The target was a YabP/YqfC family sporulation protein from an unclassified member of the Oscillospiraceae, and the sequence used may be a single domain of it. Proteins of this family are associated with the formation of bacterial spores. The binder was an antibody Fv, a heavy and a light variable domain. Every structure, gain, loss and tie described here was computed, not measured.

Target sequence: MKHKISDSLRLPSDLTRGDMLVSVTGRHEIFVENYKGIIEYTDCRIMLSGKSGSVLLLGKGLSVVYYTGDEMKVEGTLDNICFLE

Starting binder: VH: EVQLVQSGAEVKKPGESLNISCKASGYSFTKYLIAWVRQLPGKGLEWMGIISPRRSRTRYSPSFQGQVTISADKSISTAYLQWRSLKASDSAVYYCARIEIVDKSLDLWGRGTLVTVSS VL: QSVLTQPPSVSGAPGQRVTISCAGSSSNDFESNDVYWYQQLPGTAPKLLIYGNDKRPSGVPDRFSGSKSGTSASLAITGLQAEDEADYYCQSDDSKGGLTTVFGTGTKVTVL

In silico complex, binder last:
């Protein structure tokens, strides 16, 4: 089980279907699970594709600090999480 | 003109320290990650670790954790690979490469730094 | 830890087609992850050849093509030329959701 549930923000969805999971710690650490691809990457906008839709991270000084094929860690200041399609 | 320029070849003895460099030019250094890749003589490519120059955050391959230090100085667009104490088994060519975040490719490579460690 | 397995060598005559396989040790993660290919000419640094399983960067001839099916990926070189004699490495982002990515074991292509 790759889920992290402590004090992190989780997306509302059926976790058993492989939906993207976004965990936010103190608005400065963002951990994303089950993403499929990166659509857009700037210091204020990171847009990720998933199995059933996209997630847009909006903020300041956003940067990916590491990734794997289905997990990534983003650091910076997160202002908004937007769900697309 | 977009390039990664690596420091020159090194001949060292076991137990000596080493710091090799990778200077980026022609692009925005902090928009990309930098990977370090080892190639042992006659062998394949091995991923050593990555650094985010913008945040000075590193992530090591488990095989290299504690064996080397990866760092960067964004003010001079330079990444570093450092050993505190070299072993003969560290003899290899070391490459730095730029990671394009969107497609995750290693789309720009340095020419490599040959490190020879012999007793 | 995950390892990407490639044949040590393949060979072909000029004009022929050769293929290089790349297999992960963990099939489920490999099916989800993109595969990349790098060409390393003798005495030179690797060069990106294929990204995103099957995409070519600008300047890479269309006789190089990549594909992925199940737990295996493949690089095909058609119209084999003398200058294609090199080492070829696959790479995957992550085969099990670990903290690193891995390269394949490498394949030497020999042009007969």
């Amino acid at each position: 089980m790759k889920h992290k549930i402590s004090d992190s923000l989780r997306l509302p969805s059926d976790l058993t279907r492989g939906d993207m999971l976004v965990s936010v710690t103190g608005r400065h650490e963002i951990f994303v699970e089950n993403y499929k691809g990166i659509i857009e990457y700037t210091d204020c906008r990171i847009m990720l594709s998933g199995k059933s839709g996209s997630v847009l991270l909006l903020g300041k000084g956003l940067s990916v600090v590491y990734y794997t094929g289905d997990e990534m860690k983003v650091e910076g200041t997160l202002d908004n999480i937007c769900f697309l399609e | 003109e977009v390039q990664l320029v690596q420091s020159g070849a090194e001949v060292k003895k076991p137990g000596e320290s080493l710091n090799i460099s990778c200077k980026a030019s022609g692009y925005s250094f902090t928009k990309y990650l930098i990977a370090w890749v080892r190639q042992l003589p006659g062998k394949g490519l091995e991923w050593m670790g990555i650094i985010s120059p913008r945040r000075s955050r590193t992530r090591y391959s488990p095989s290299f954790q504690g064996q080397v230090t990866i760092s960067a100085d964004k003010s001079i667009s330079t990444a570093y690979l450092q050993w505190r104490s070299l072993k003969a088994s560290d003899s290899a060519v070391y490459y730095c490469a730029r990671i394009e975040i969107v497609d995750k490719s290693l789309d720009l490579w340095g020419r490599g730094t040959l490190v020879t460690v012999s007793s | 830890q995950s390892v990407l397995t490639q044949p040590p060598s393949v060979s072909g005559a000029p004009g022929q087609r050769v293929t290089i396989s790349c297999a992960g040790s963990s099939s489920n993660d490999f099916e989800s992850n993109d595969v990349y290919w790098y060409q390393q000419l003798p005495g030179t640094a690797p060069k990106l050849l294929i990204y995103g399983n099957d995409k070519r960067p600008s300047g890479v001839p269309d006789r190089f093509s990549g594909s992925k099916s199940g737990t295996s990926a493949s690089l095909a070189i058609t119209g084999l030329q003398a200058e294609d004699e090199a080492d070829y490495y696959c790479q995957s982002d992550d085969s099990k959701g670990g903290l690193t990515t891995v390269f394949g074991t490498g394949t030497k292509v020999t042009v007969l």

Residues were numbered sequentially along each chain as shown. Binder residues carry the prefix H: or L:, and residues without a prefix belong to the target. The site was built from strand residues I38, I39, Y41, S63 to Y67 and E75, with loop residues Y35, D43, G61, L62, T68 to D70 and G76 around them. It offered a greasy, tyrosine-rich surface with acidic residues at D43, D70 and E75.

In the starting pose the heavy chain did most of the work. H:L33 and H:I99 packed against Y67, H:I50 and H:R59 against Y66, H:S52 against V65, H:I101 against Y41 and H:V102 against I38. H:R54 formed a salt bridge with D43 and H:R57 one with E75, while H:R55 hydrogen-bonded to the backbone of G61. H:K104 hydrogen-bonded to Y35 and packed on Y35 and Y67. From the light chain, L:D93 packed on G69. This was the first baseline, and each design below was made from the baseline of its moment.

From what the model says, R to W at position H:59 with D to Q at position L:94 likely diminished binding, and by a large margin. The baseline stayed. H:R59 had packed on Y66, while L:D94 had only grazed T68 and G69. Neither new side chain could be placed with confidence. Tryptophan is aromatic and large but lacks arginine's positive charge, which may have mattered; the pairing leaves the blame unassigned.

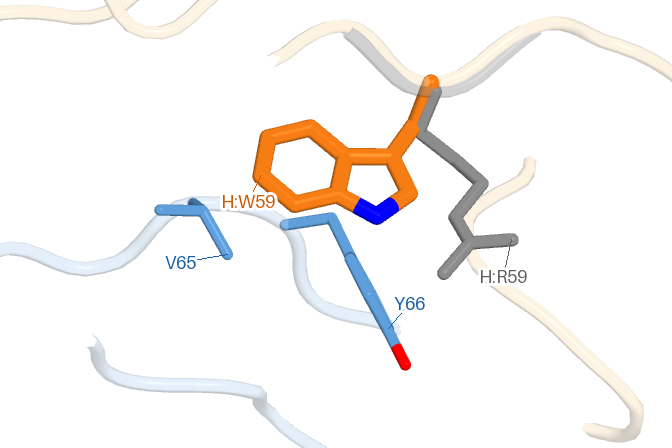
Close-up of R to W at position H:59, laid onto the earlier design's pose, with the old side chain gray, the new one orange and target residues V65 and Y66 blue. Only one of the repeated predictions is pictured each time, with dashes for its possible hydrogen bonds; only those that persist from model to model count as bonds in the text.

The variant with R to H at position H:57 and K to L at position H:104 showed greatly reduced predicted binding to the target, so the baseline was kept. H:R57 had paired with E75 and packed on V65 and E75; H:K104 had bonded to Y35 and packed on Y35 and Y67. The model gave no dependable placement for either replacement. Leucine cannot form a side-chain hydrogen bond, a likely cost next to Y35.

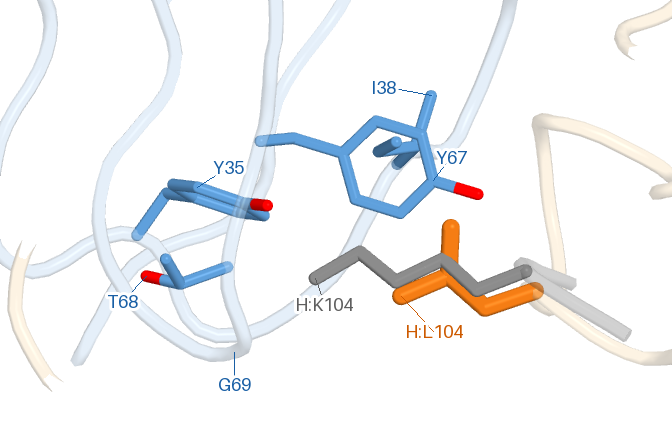
Close-up of K to L at position H:104, with target residues Y35, I38, Y67, T68 and G69.

Swap in R to A at position H:54 and K to L at position H:104, and the binder ended up, by prediction, far weaker. The baseline was unchanged. H:R54 had held a salt bridge with D43, and alanine has no charge with which to keep it. H:K104 again gave up its polar end near Y35. Neither new contact could be read reliably, and the two effects could not be separated.

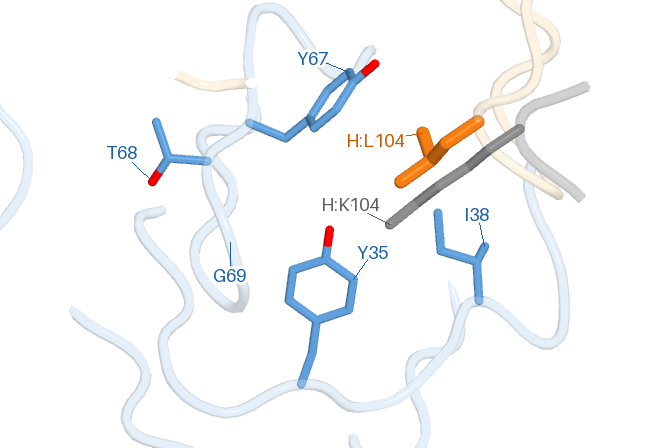
Close-up of K to L at position H:104, drawn with target residues Y35, I38, Y67, T68 and G69.

From what the model says, R to E at position H:57 with D to S at position L:94 likely diminished binding severely, and the baseline held. H:R57 had faced E75 as its salt-bridge partner. Glutamate reverses the charge, so repulsion between two acids is a reasonable inference. L:D94 had made only slight contact with T68 and G69. The new pose was too uncertain to show where either side chain went.

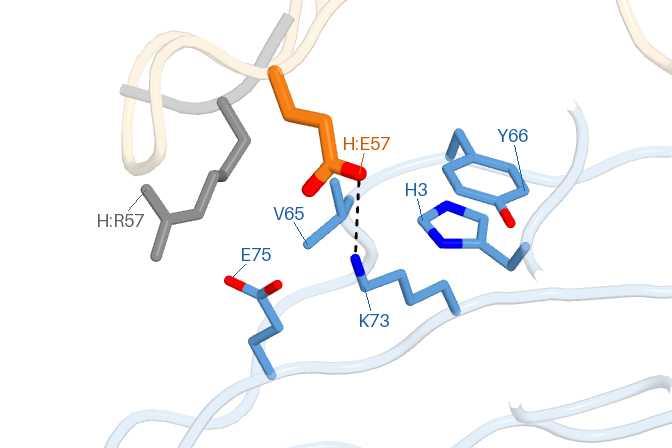
Close-up of R to E at position H:57, with target residues H3, V65, Y66, K73 and E75.

The variant with D to L at position L:93 and L to E at position L:99 showed essentially unchanged predicted binding to the target, and the baseline was not replaced. Leucine at L:93 packed on G69 just as the aspartate had. At L:99, the leucine had lightly met Y67 and T68, and the glutamate kept only a light touch on T68. So little contact changed that a tie is unsurprising.

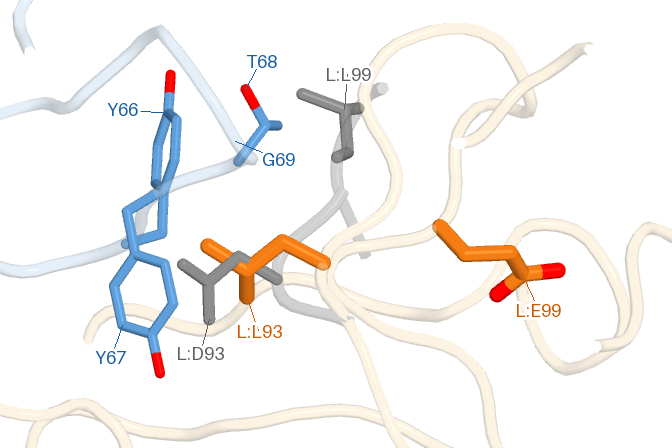
Close-up of D to L at position L:93 and L to E at position L:99, with target residues Y66, Y67, T68 and G69.

Swap in I to K at position H:99 and G to P at position L:97, and the binder ended up, by prediction, weaker. The baseline carried on. H:I99 had packed on Y67, a greasy contact that a charged lysine probably suits less well. L:G97 had no steady contact with the target, though proline could have altered the loop's shape. Neither replacement settled into a trustworthy position, so the share of each remains open.

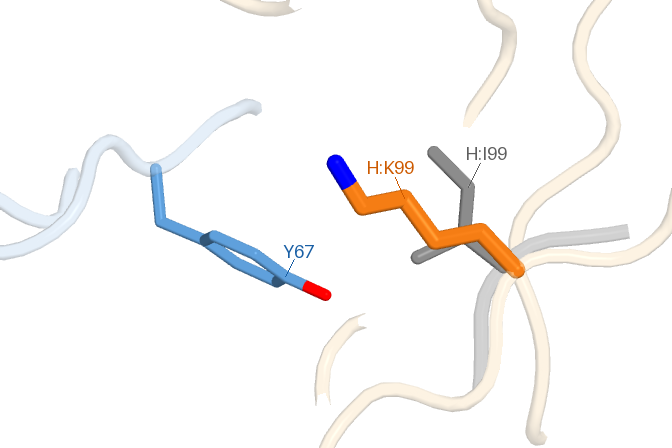
Close-up of I to K at position H:99, with target residue Y67.

From what the model says, K to R at position H:31 with D to E at position L:94 likely had almost no effect on binding, and the baseline stayed as it was. Arginine at H:31 brushed Y41 much as lysine had, and both carry a positive charge. At L:94, the glutamate's backbone now hydrogen-bonded to the backbone of G69, where the aspartate had touched T68 and G69 only lightly. That extra bond brought no clear predicted gain here.

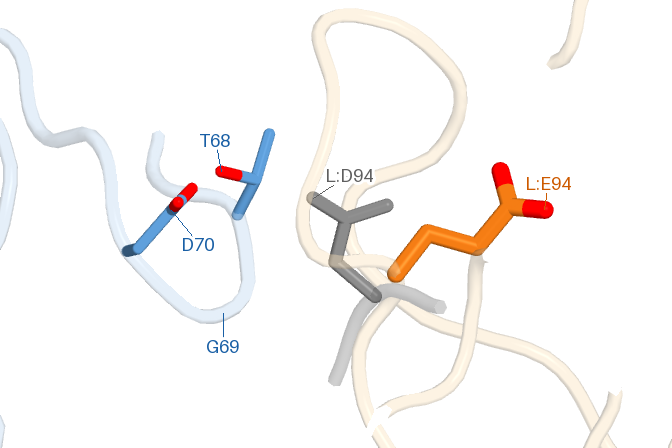
Close-up of D to E at position L:94, with target residues T68, G69 and D70.

The variant with R to E at position H:57 and K to L at position H:104 showed much reduced predicted binding to the target, leaving the baseline in place. The pair put an acid opposite E75, where a salt bridge had been, and an uncharged side chain beside Y35, where a hydrogen bond had been. Both losses are plausible causes, but no firm pose was available to weigh them.

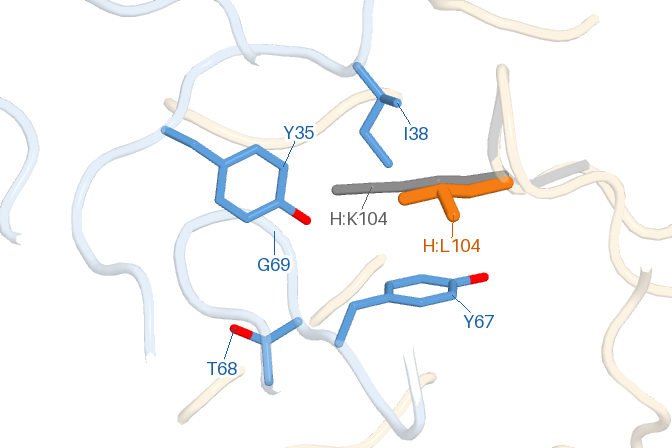
Close-up of K to L at position H:104, laid onto the earlier design's pose, with target residues Y35, I38, Y67, T68 and G69.

Swap in R to T at position H:54 and R to I at position H:59, and the binder ended up, by prediction, very much weaker. The baseline remained. Threonine is polar but uncharged, so it could not replace the salt bridge to D43. Isoleucine is greasy, yet it is shorter than the arginine that had packed on Y66. The model was unsure of both new positions, and two arginines went at once.

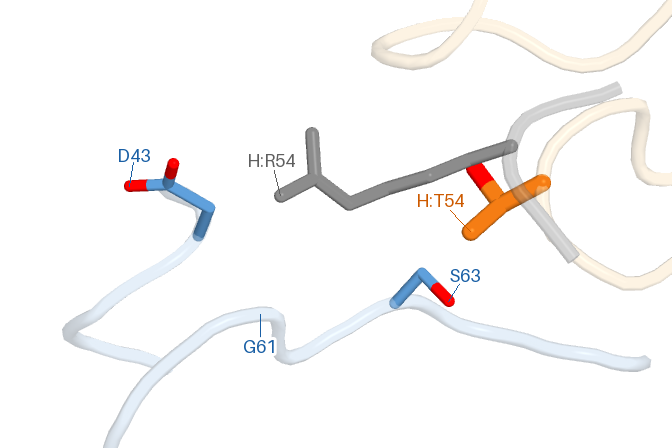
Close-up of R to T at position H:54, with target residues D43, G61 and S63.

From what the model says, S to I at position H:52 with R to V at position H:59 likely diminished binding by a wide margin, so the baseline was retained. H:S52 had packed on V65 and H:R59 on Y66. Isoleucine might look attractive beside a valine, but it is bulkier than serine and may not have fitted. Valine removed the charge and length of H:R59. With no reliable pose, neither explanation could be checked.

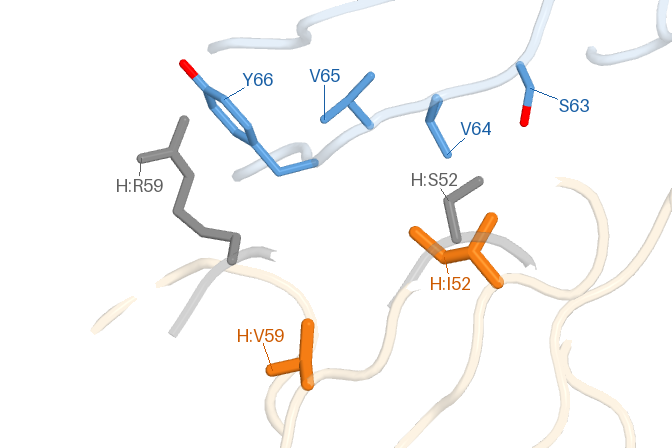
Close-up of S to I at position H:52 and R to V at position H:59, with target residues S63, V64, V65 and Y66.

The variant with S to K at position L:32 and L to E at position L:99 showed improved predicted binding to the target, and both replacements were carried forward as the new baseline. L:S32 had skimmed K36; lysine skimmed K36 and D70. Its positive charge near the acidic D70 is a likely help. L:E99 kept a faint touch on T68 but lost the one on Y67. The same L:99 replacement had appeared earlier in a tied pair, which hints at L:K32 without proving it.

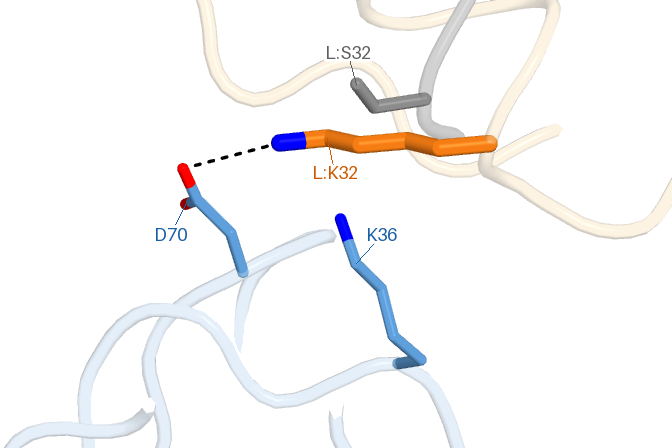
Close-up of S to K at position L:32, with target residues K36 and D70.

Swap in R to Y at position H:59 and I to V at position H:99, and the binder ended up, by prediction, far weaker than the new baseline, which stood. Tyrosine offered an aromatic ring for Y66 but no positive charge. Valine kept the greasy character of H:I99 against Y67 with slightly less bulk. Neither could be placed confidently, and the pair does not reveal which one cost more.

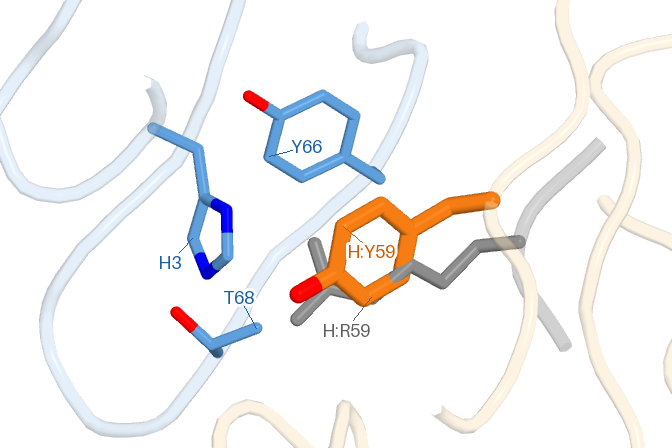
Close-up of R to Y at position H:59, with target residues H3, Y66 and T68.

From what the model says, K to R at position H:104 with K back to S at position L:32 likely diminished binding, and the baseline was kept. Arginine at H:104 preserved the hydrogen bond to Y35 and the packing on Y35 and Y67, and added a hydrogen bond to the backbone of T68. L:S32 lost its light touch on D70, although L:S95 now packed there. The heavy-chain contacts do not explain the drop; losing the lysine's charge near D70 may.

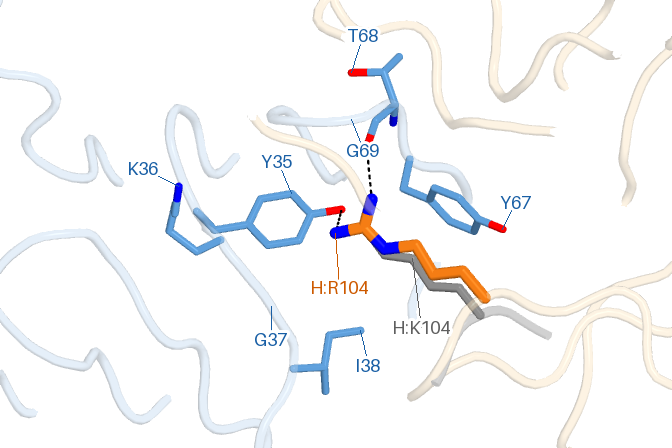
Close-up of K to R at position H:104, with target residues Y35, K36, G37, I38, Y67, T68 and G69.

The variant with N to Y at position L:33 and D to S at position L:94 showed improved predicted binding to the target, so both replacements joined the baseline. L:N33 had only grazed G69, whereas the tyrosine packed on it, probably because its ring offers more surface. L:D94 had no steady contact, while the backbone of L:S94 hydrogen-bonded to that of G69. The two changes came together, so their shares are unknown.

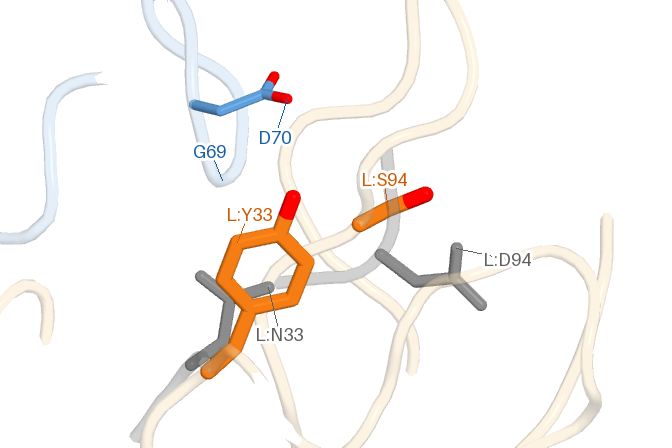
Close-up of N to Y at position L:33 and D to S at position L:94, with target residues G69 and D70.

Swap in I to L at position H:101 and S to N at position L:95, and the binder ended up, by prediction, about level with the baseline, which was not replaced. H:I101 had packed on Y41; leucine reached I38, Y41, V64 and Y67. L:N95 hydrogen-bonded to D70, which the serine had only touched. H:S52 gained a hydrogen bond to S63 and H:R54 packed there, but H:R55 lost its bond to S63 and H:K104 its packing on Y35. Gains and losses may have offset each other.

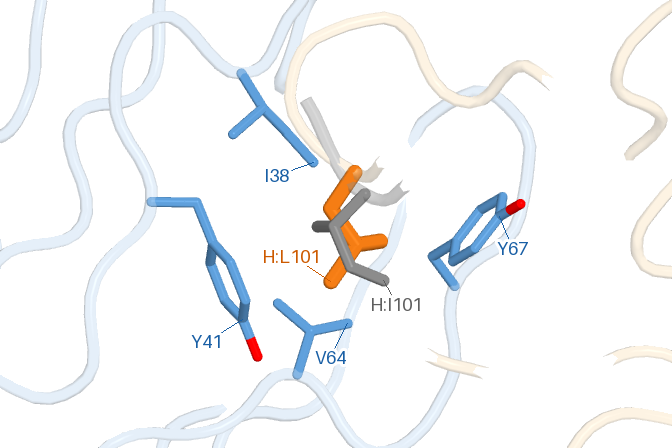
Close-up of I to L at position H:101, with target residues I38, Y41, V64 and Y67.

From what the model says, I to R at position H:101 with K to W at position H:104 likely diminished binding drastically, and the baseline held. Arginine put a charge where a greasy side chain had packed on Y41. Tryptophan gave up the lysine's charge beside Y35 and Y67. Both are plausible costs, though neither new side chain had a dependable position and the effects were not separated.

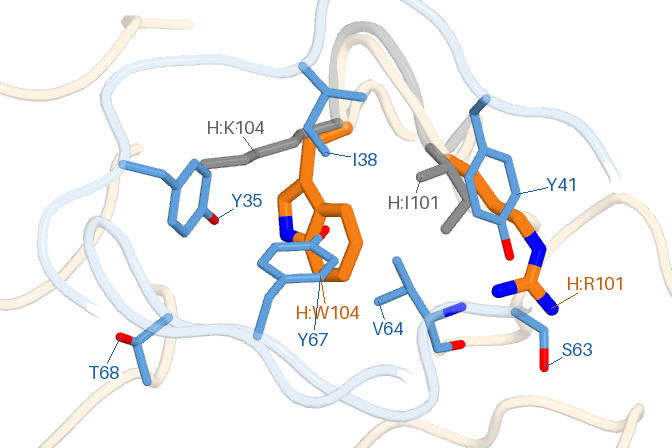
Close-up of I to R at position H:101 and K to W at position H:104, laid onto the earlier design's pose, with target residues Y35, I38, Y41, S63, V64, Y67 and T68.

The variant with V to I at position H:102, D to E at position H:103 and V to A at position L:35 showed improved predicted binding to the target, and all three replacements entered the baseline. H:V102 had packed on I38; the slightly larger isoleucine packed on I38 and Y41, a likely benefit. H:K104 moved its packing from Y35 to I38, and L:K32 lost a salt bridge with D70. Positions H:103 and L:35 had no steady target contact before or after, so their part is unclear.

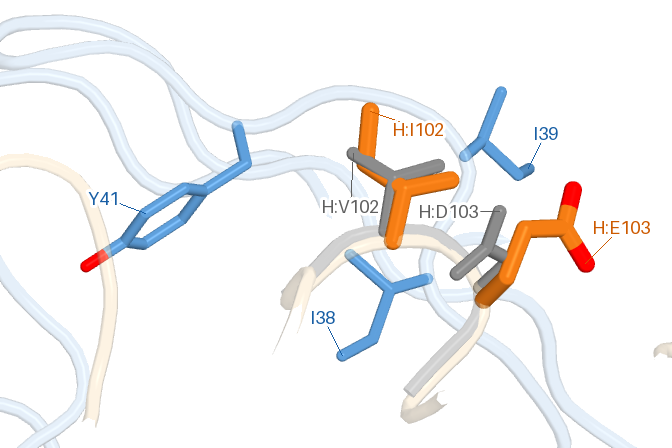
Close-up of V to I at position H:102 and D to E at position H:103, with target residues I38, I39 and Y41.

That baseline was the overall best, predicted to be far stronger than the starting binder. It combined L:K32, L:E99, L:Y33, L:S94, H:I102, H:E103 and L:A35.

Best binder: VH: EVQLVQSGAEVKKPGESLNISCKASGYSFTKYLIAWVRQLPGKGLEWMGIISPRRSRTRYSPSFQGQVTISADKSISTAYLQWRSLKASDSAVYYCARIEIIEKSLDLWGRGTLVTVSS VL: QSVLTQPPSVSGAPGQRVTISCAGSSSNDFEKYDAYWYQQLPGTAPKLLIYGNDKRPSGVPDRFSGSKSGTSASLAITGLQAEDEADYYCQSDSSKGGETTVFGTGTKVTVL

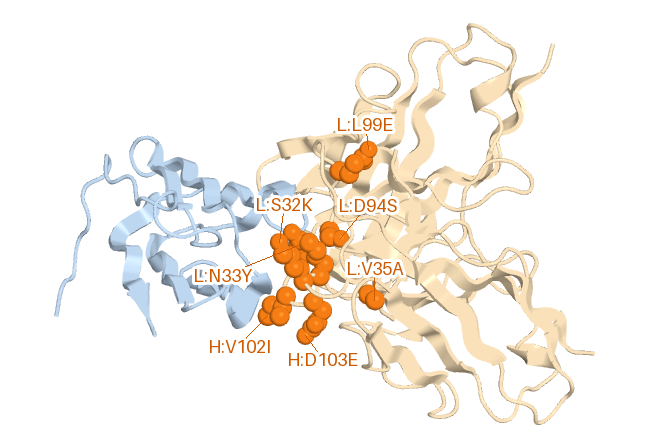
The whole final complex, with the target pale blue, the binder pale orange and the side chains that differ from the start shown as orange spheres.

In its confident predicted pose, H:L33 and H:I99 covered Y67, H:I50 covered Y66, and H:I101 and H:I102 covered Y41 and I38. The predictions favor greasy, well-fitted side chains here. Leucine was tolerated at H:101 in a tied pair, while designs placing a charge at H:99 or H:101 fared worse, always alongside a second change.

The arginines at H:54, H:57 and H:59 are best kept. Every design that replaced one was predicted far weaker, though none tested a position alone. H:R57 has the clearest role, a salt bridge with E75. H:R59 packed on Y66, and W, I, V and Y all appeared in losing pairs, so greasiness or an aromatic ring alone did not seem enough. H:R54 is less settled: it began paired with D43 but finished packed on G61. H:R55, never varied, bonded to S63 and the backbone of G61 and packed on V65 and E75.

At H:104, the predictions favor lysine, which bonded to Y35 and packed on I38 and Y67. Leucine and tryptophan appeared only in heavily losing pairs; arginine kept the contacts yet lost in a pair that also removed L:K32.

On the light chain, a tyrosine at L:33, packed on G69 and bonded to D70, and a positive charge at L:32 near D70 both came with predicted gains, each beside another change. L:94 seems to matter mainly through its backbone, and L:93 accepted leucine in a tie. For this target, then, the predictions favor a greasy heavy-chain center, positive charge facing its acids and a light-chain aromatic over G69, and they warn against acids near E75 and charges within the greasy center.